# Nanobody substitutions against an archaeal PIN domain protein

The target is a PIN domain-containing protein from Archaea, and the sequence here may be just one domain of it. The binding site combines a helix end and its following loop, a strand near the C-terminus, and neighbouring loops, offering hydrophobic side chains, charged groups and exposed backbone.

Target sequence: METSYKVVLDTNFIMIPFQFGVDIKAELDRILGFRYELCIPESVLKELEGISKEKSKSGRAARASLEMKKDLTVIPGNGNADDALLALASKDTIICTNDKVLKEKIKRKGAPLIYLRQKKYLALD

Starting nanobody: QVQLVESGGGLVQAEGSLRLSCLVSGDISSNYLLGWYRQAPGKQREFVARILSTGSIRYADSVRGRFTISKDNSKKTLYLQMGSLQPEDTAVYYCRLVGRDIYWGQGTQVTVSS

The predicted pose of the binder on its target:
């Protein structure tokens, strides 16, 4: 009966809570106002795991983000992270990304997206 | 900039019907979420229904099968057709638009008498 609406995160988006102190779950709840499934493509997960090995601020954020994996649904798929994300954009799926190139590709596809505005709030585009 | 004006509220008997309208004015992006929320006395505002610019629709479980959300792009108007109304549907109904920013209307009162 109930169809699942999917919210799919890119690599940098999942790190936002640890980089900017923005609670993305609370913001998504505020913006959407309905039930949804929080997802990450397998290729994005692999990219995050690669970053987590770095001796950097991004590496620390990635390691912290990986501890939240239990709260995410991993979507199987092939290809690089950007291609996986673009392929998932649809009427019943919304992509969360701040990547300018990916945002433009999603817009050309006619699909909506969610992005971080002013490093403080999520917004729909 | 963006303004939302609700209308169509009023007093209606149980099992009756009512149609709410929300006129959207101002400059909005091509992608957006339009929805209805309600707040009964002493309760938190709750989700009722929403429609995305893509046409995707979702309802709260409490209203599914009784309420219908729709939009008319040429009139820039969001609708909520409410059927089989019950006293527990009594609330102030708010129109909401999500885009770059979030906008709320002032609300319209719906009262369902027994």
């Amino acid at each position: 009966m109930e169809t699942s609406y999917k919210v799919v995160l890119d690599t940098n988006f999942i790190m936002i809570p640890f980089q900017f102190g923005v609670d993305i779950k609370a913001e998504l709840d505020r913006i959407l106002g309905f039930r949804y499934e929080l997802c990450i493509p397998e290729s994005v997960l692999k990219e995050l795991e690669g970053i987590s090995k770095e001796k950097s601020k991004s590496g620390r954020a990635a390691r912290a983000s990986l501890e939240m994996k239990k709260d995410l649904t991993v979507i199987p798929g092939n290809g690089n992270a950007d291609d996986a994300l673009l392929a998932l954009a649809s009427k019943d799926t919304i992509i969360c990304t701040n990547d300018k190139v990916l945002k433009e590709k999603i817009k050309r596809k006619g699909a909506p997206l969610i992005y971080l505005r002013q490093k403080k709030y999520l917004a729909l585009d | 900039q963006v303004q939302l004006v609700e209308s169509g509220g009023g007093l209606v008997q149980a099992e009756g019907s009512l149609r709410l309208s929300c006129l959207v004015s101002g400059d909005i992006s091509s992608n957006y979420l339009l929805g209805w929320y309600r707040q009964a006395p002493g309760k938190q505002r709750e989700f009722v229904a929403r429609i995305l610019s893509t046409g995707s629709i979702r309802y709260a479980d409490s209203v599914r099968g009784r309420f219908t959300i729709s939009k008319d792009n040429s009139k820039k108007t969001l609708y909520l057709q409410m059927g089989s109304l019950q006293p527990e549907d009594t609330a102030v109904y708010y129109c909401r638009l999500v885009g770059r920013d979030i906008y709320w209307g002032q609300g319209t009162q719906v009262t369902v008498s027994s």

All structures and outcomes are computed, so every statement about binding is a prediction from a modelled interface. Numbering runs sequentially along each chain and follows no antibody scheme. Each design alters the parent sequence, meaning the best nanobody so far, and is compared with it. Substitutions are always in the binder, whose binding loops are CDR1, CDR2 and CDR3.

## Design 1

Problem: What does L33I+S53F, in CDR1 and CDR2, do to the starting nanobody?

Solution: Predicted binding is about the same, so the parent stays. Binder Leu33 rests on target Leu32 and Phe34, whereas Ile33 meets target Phe34 and Leu124. Binder Ser53 has no steady partner, but Phe53 reaches target Pro112. Binder Asn31 loses that proline and gains a hydrogen bond to the target Asp125 backbone, while binder Gly99 loses its backbone bond to target Leu124. Gains and losses may cancel.

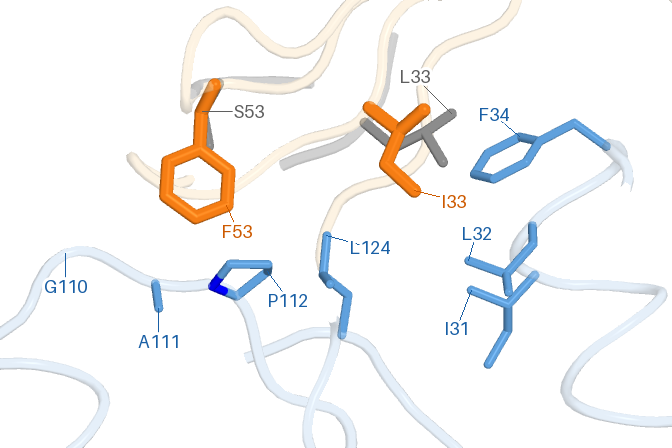
L33I+S53F near target Leu32, Phe34, Pro112 and Leu124, with old side chains gray, new ones orange and target residues blue. Dashes in these pictures mark polar contacts in a single prediction; the text follows the consensus of the predictions, so the two can differ.

## Design 2

Problem: How does S53F fare when paired with I102V in CDR3?

Solution: The pair is expected to hurt. Binder Ile102 lies against target Arg30, and the shorter valine may cover it less well. With Phe53 also present and no dependable model of the complex, the cause remains uncertain.

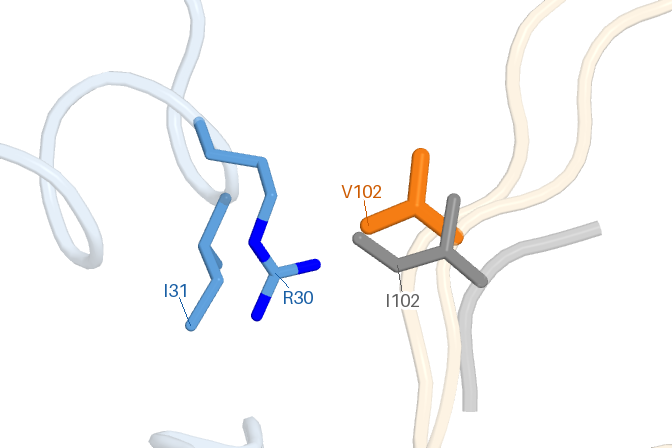
I102V beside target Arg30 and Ile31.

## Design 3

Problem: What follows from R58Q+D101W, in CDR2 and CDR3?

Solution: The modelled interaction gets weaker, and the binder's placement is uncertain. In the parent, Arg58 forms a salt bridge with target Glu2 and a hydrogen bond to the target Thr3 backbone. Neutral glutamine cannot keep the charge pairing. Binder Asp101 has no steady partner, but tryptophan's bulk could also interfere.

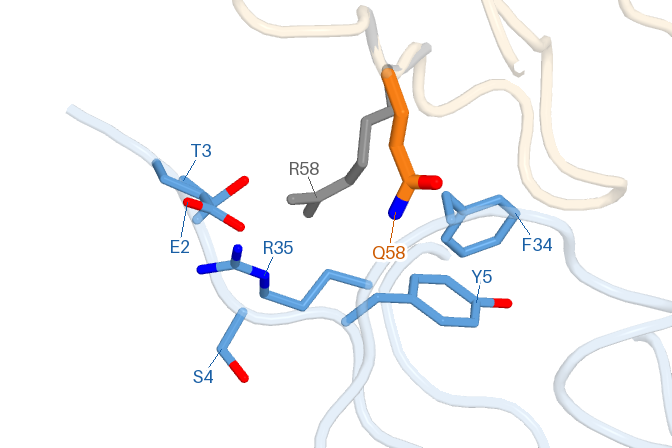
R58Q near target Glu2 and Thr3, with the variant laid onto the parent's pose.

## Design 4

Problem: What is the effect of Y32W+R96Y, in CDR1 and CDR3?

Solution: Weaker binding is predicted, with no reliable arrangement of the two chains. Binder Tyr32 only grazes target Leu124, while binder Arg96 hydrogen-bonds to the backbone of target Arg30 and Ile31. Exposed carbonyls at a helix end suit arginine's positive, multi-donor tip, which tyrosine probably cannot replace.

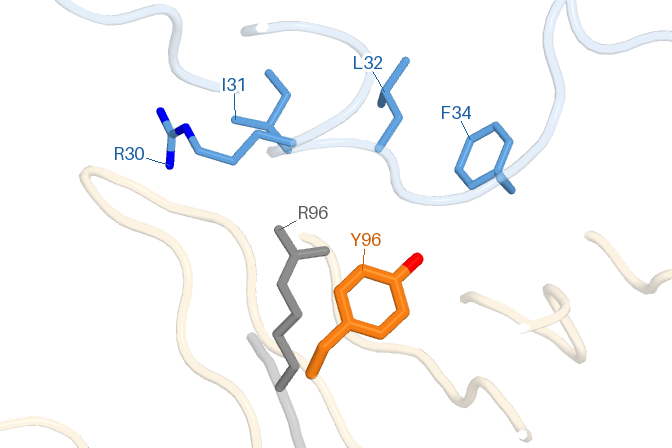
R96Y beside target Arg30, Ile31, Leu32 and Phe34.

## Design 5

Problem: What about the conservative pair L33V+R96K?

Solution: These substitutions are expected to hurt, and the model settles on no clear complex. Lysine keeps the charge of binder Arg96 but lacks its broad, flat donor group. Valine may fall short of target Leu32 and Phe34, which binder Leu33 reaches. Either could be responsible.

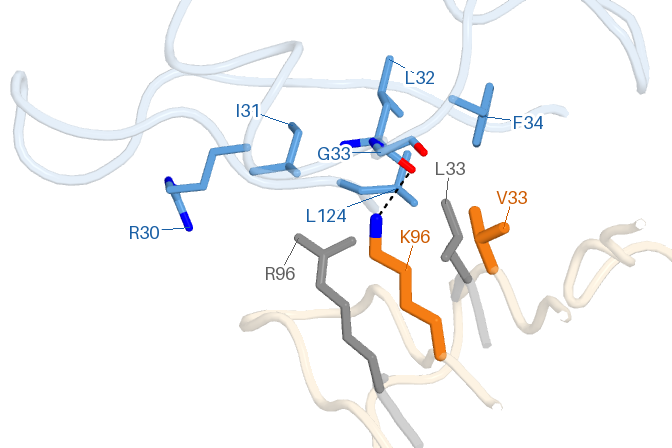
L33V+R96K near target Arg30, Ile31, Leu32 and Phe34.

## Design 6

Problem: How does the interface respond to L33R+R50W, in CDR1 and CDR2?

Solution: The computed interaction weakens. Binder Leu33 and Arg50 both lean on target Phe34. Arginine at 33 would bring charge into a hydrophobic patch, and tryptophan at 50 might crowd it, though the variant's geometry is too uncertain to confirm either idea.

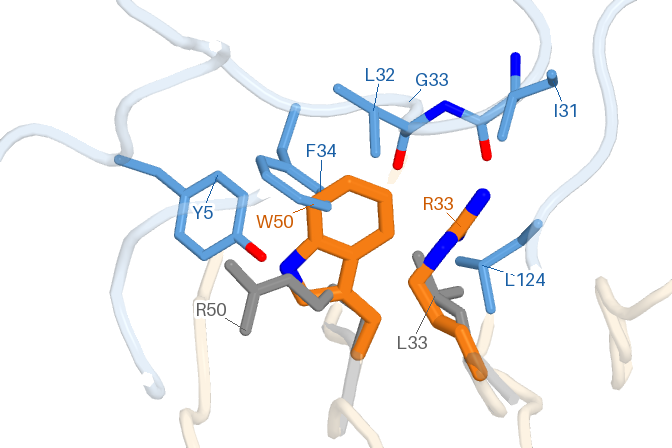
L33R+R50W around target Leu32 and Phe34, superimposed on the parent's pose.

## Design 7

Problem: What happens when L52F+R100Y puts aromatic rings in CDR2 and CDR3?

Solution: Predicted binding drops, and no trustworthy binding mode emerges. In the parent, Leu52 sits against target Tyr5 and Arg100 against target Arg117. Rigid rings may fit these surfaces less well than the flexible originals.

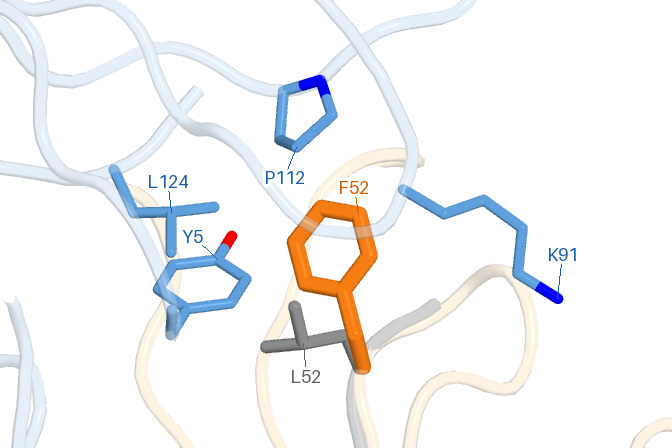
L52F near target Tyr5, Lys91 and Pro112, overlaid on the parent's pose.

## Design 8

Problem: What does L33I do together with V98T in CDR3?

Solution: The modelled interaction gets much stronger, and this design becomes the parent sequence. Binder Val98 only brushes target Ile31 and Leu124. Threonine, similar in shape, packs against both and hydrogen-bonds to the Ile31 backbone, plausibly through its hydroxyl. Binder Ile33 keeps target Leu32 and Phe34 and adds Leu124.

Elsewhere, binder Leu52 reaches target Phe34, and binder Asn31 and Thr54 bond to the backbone of target Asp125 and Lys91, respectively. Binder Gly99 loses its backbone bond. The contrast with design 1 suggests Thr98 contributes, but neither substitution is tested alone.

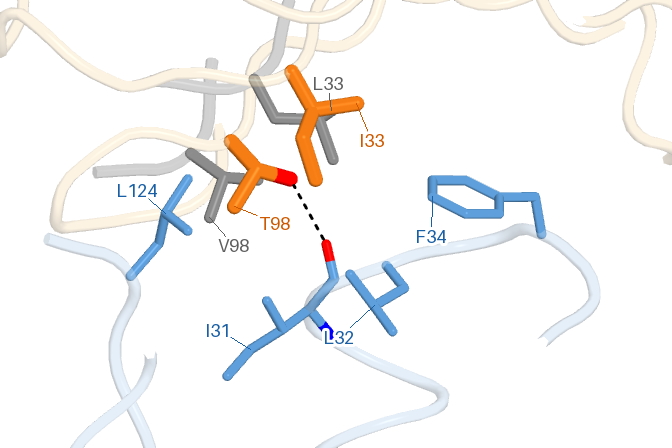
L33I+V98T against target Ile31, Leu32, Phe34 and Leu124.

## Design 9

Problem: What comes of changing those positions again with I33S+T98E?

Solution: Binding is predicted to be far weaker, and the complex is poorly defined. Serine lacks the hydrocarbon that binder Ile33 lays against target Leu32, Phe34 and Leu124. Charged glutamate cannot donate a hydrogen bond as binder Thr98 can, and probably sits badly beside target Ile31.

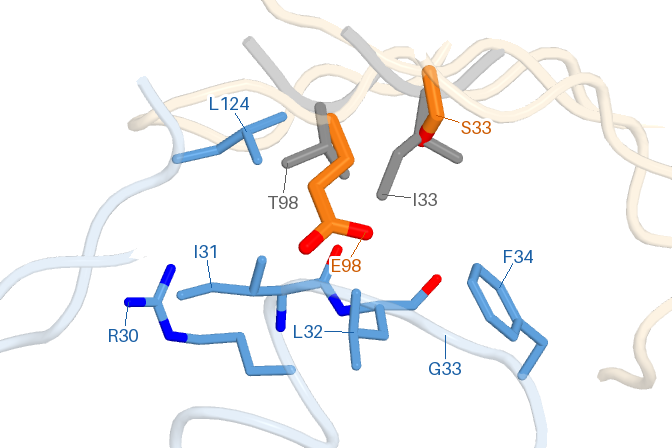
I33S+T98E near target Ile31, Leu32, Phe34 and Leu124, placed on the parent's pose.

## Design 10

Problem: How does the parent respond to R58F+R96Y?

Solution: The pair is expected to hurt greatly, leaving no credible docking. Binder Arg58 engages target Glu2 and Thr3, and binder Arg96 the backbone of target Arg30 and Ile31. Uncharged rings probably sacrifice both polar anchors.

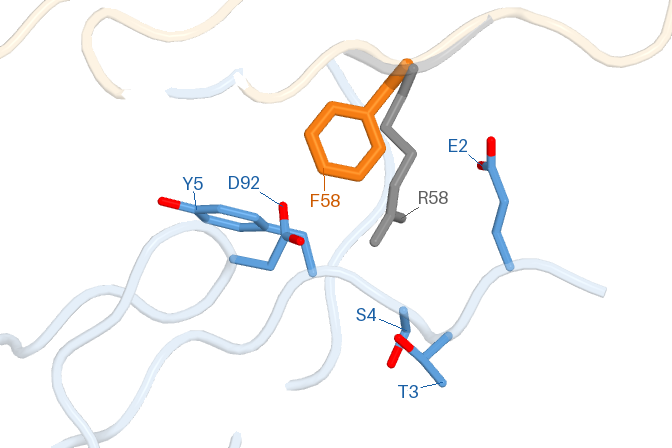
R58F near target Glu2, Thr3 and Tyr5, overlaid on the parent's pose.

## Design 11

Problem: What is the result of S56W+G99N, in CDR2 and CDR3?

Solution: The modelled interaction gets much weaker, with no settled placement. Binder Ser56 touches target Lys91 and hydrogen-bonds to target Asp92, a polar spot that tryptophan may overfill. Binder Gly99 skims target Leu124, and a side chain there could strain the loop.

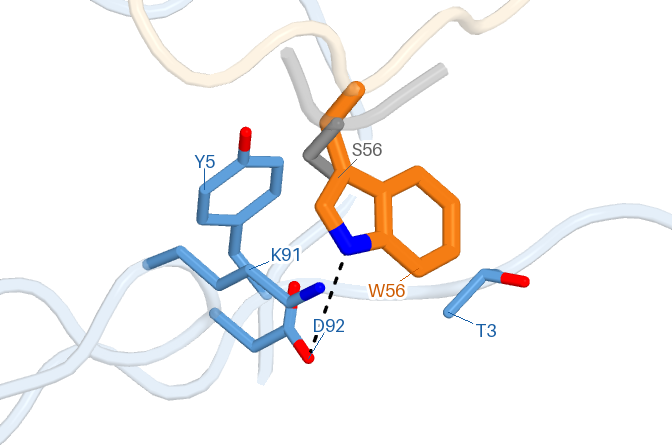
S56W beside target Thr3, Tyr5, Lys91 and Asp92.

## Design 12

Problem: What does T54E+R58N, entirely within CDR2, do?

Solution: A large loss of binding is predicted, and the binder's orientation is unresolved. Binder Thr54 bonds to the target Lys91 backbone and rests on target Lys91 and Pro112. Glutamate would bring negative charge near target Asp92, while asparagine at 58 is probably too short for the parent's contacts with target Glu2 and Thr3.

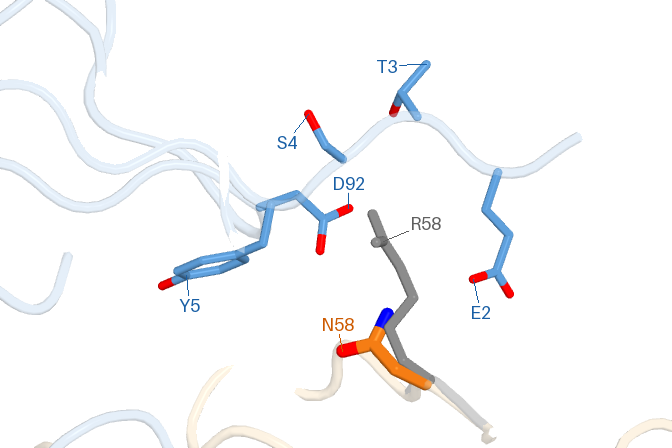
R58N near target Glu2 and Thr3, superimposed on the parent's pose.

## Design 13

Problem: How does CDR2 respond to L52P+G55Q?

Solution: Computed binding falls sharply, without a convincing complex. Binder Leu52 spans target Tyr5 and Phe34, and binder Gly55 lightly touches target Lys91. Adding proline and removing glycine both restrict the backbone, so the loop may lose its shape.

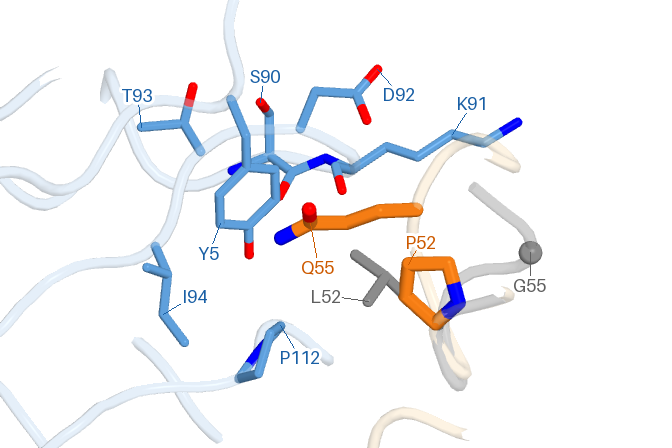
L52P+G55Q near target Tyr5, Lys91 and Asp92, laid onto the parent's pose.

## Design 14

Problem: What is the effect of R96E+D101S in CDR3?

Solution: This is expected to hurt badly, and the modelled placement is unreliable. Glutamate at 96 would face the carbonyls of target Arg30 and Ile31 with negative charge and no side-chain donor. Binder Asp101 forms a salt bridge with target Arg117 in this parent, which serine cannot keep.

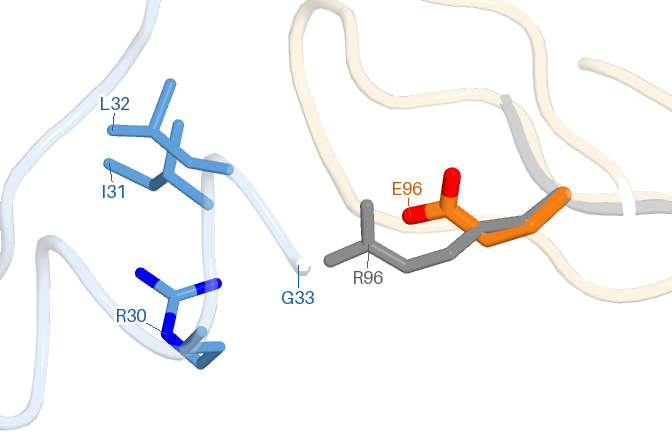
R96E beside target Arg30 and Ile31, overlaid on the parent's pose.

## Design 15

Problem: What follows from L52T+R58Y in CDR2?

Solution: The predicted interaction becomes far weaker, and no firm binding mode appears. Threonine offers less hydrophobic surface to target Tyr5 and Phe34 than binder Leu52 does. Tyrosine at 58 cannot form arginine's salt bridge with target Glu2. Both losses may matter.

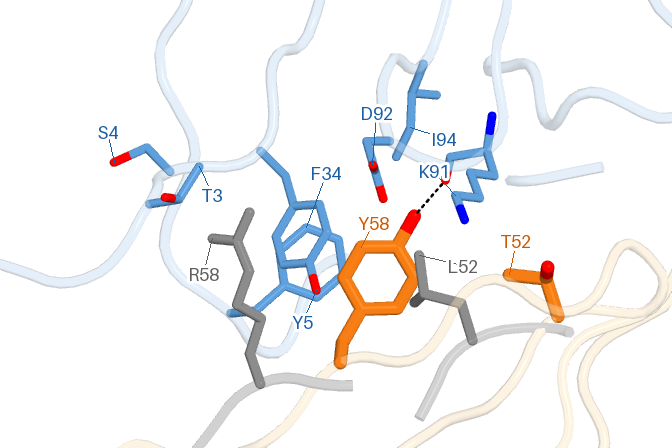
L52T+R58Y near target Thr3, Tyr5 and Phe34.

## Design 16

Problem: What happens with I33L+D101E, which restores one starting residue and lengthens an acid?

Solution: The modelled interaction gets much weaker. Binder Leu33 touches only target Phe34, giving up Leu32 and Leu124. Binder Glu101 keeps the salt bridge to target Arg117 and adds a hydrogen bond to target Tyr121.

Binder Gly99 regains its backbone bond, and binder Arg50 and Ile102 pick up target Tyr5 and Ile31, respectively. However, binder Leu52 loses target Phe34, Thr54 loses target Pro112, and Arg96 loses its bond to target Ile31. Isoleucine at 33 may seat the central interface better, although Glu101 could also cause the shift.

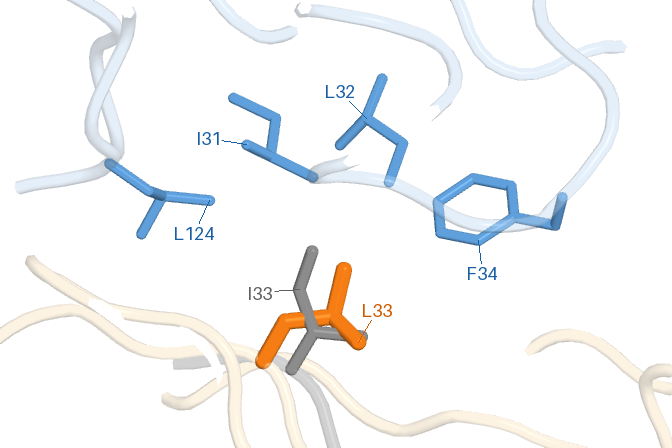
I33L beside target Ile31, Leu32, Phe34 and Leu124.

## Design 17

Problem: What does N31H+L52I, in CDR1 and CDR2, do?

Solution: The pair is expected to help, and both substitutions are kept. Binder Asn31 contacts target Pro112 and Asp125, bonding to the latter's backbone. His31 still touches both, adds target Ala111, and bonds instead to the target Gly110 backbone. Binder Ile52 keeps leucine's partners, target Tyr5 and Phe34. The new contacts suggest that histidine's ring suits this loop, but its contribution is not isolated.

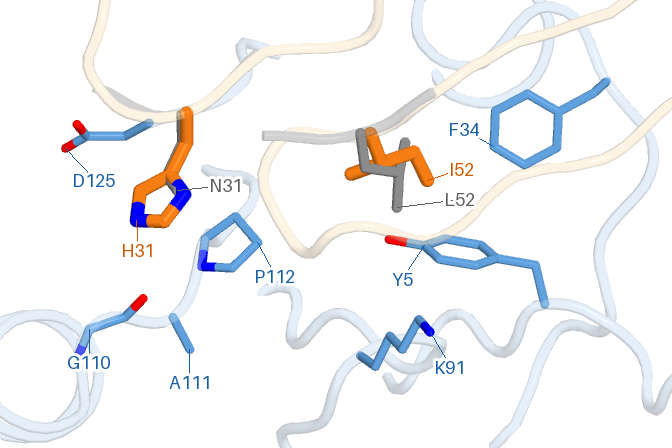
N31H+L52I near target Tyr5, Phe34, Gly110, Ala111, Pro112 and Asp125.

## What this target wants from a binder

Design 17 is the best overall, carrying N31H+L33I+L52I+V98T. It has a confidently modelled interface and is predicted to bind far better than the starting nanobody.

Final sequence: QVQLVESGGGLVQAEGSLRLSCLVSGDISSHYILGWYRQAPGKQREFVARIISTGSIRYADSVRGRFTISKDNSKKTLYLQMGSLQPEDTAVYYCRLTGRDIYWGQGTQVTVSS

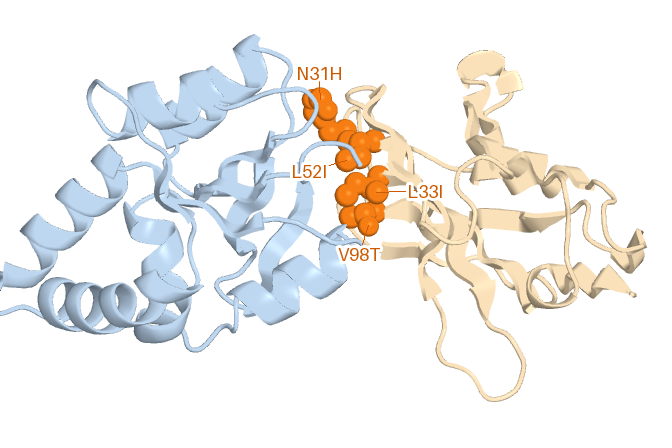
The whole final complex, with the target pale blue, the binder pale orange and side chains that differ from the start as orange spheres.

The predictions favor a hydrophobic centre around target Phe34. Isoleucines at binder positions 33 and 52 cover it and reach target Leu32 and Tyr5, respectively, supported by binder Phe47 and Arg50.

Around that centre, they favor hydrogen bonds to exposed target backbone. Binder Arg96 and Thr98 hold the helix end at target Arg30 and Ile31. Binder His31 meets target Gly110, Tyr37 meets target Gly33, Thr54 meets target Lys91, and Arg58 meets target Thr3, although its salt bridge to target Glu2 is absent from the final model. At the edges, binder Ser56 bonds to target Asp92, Asp101 pairs with target Arg117, and Arg100 and Ile102 rest on target Arg117 and Arg30, respectively.

The predictions argue against replacing binder Arg58 or Arg96, putting small or charged residues at 33, using proline, threonine or phenylalanine at 52, introducing acids at 54 or 98, and adding bulk at 50 or 56. Because every substitution comes in a pair, these preferences are inferences about individual positions.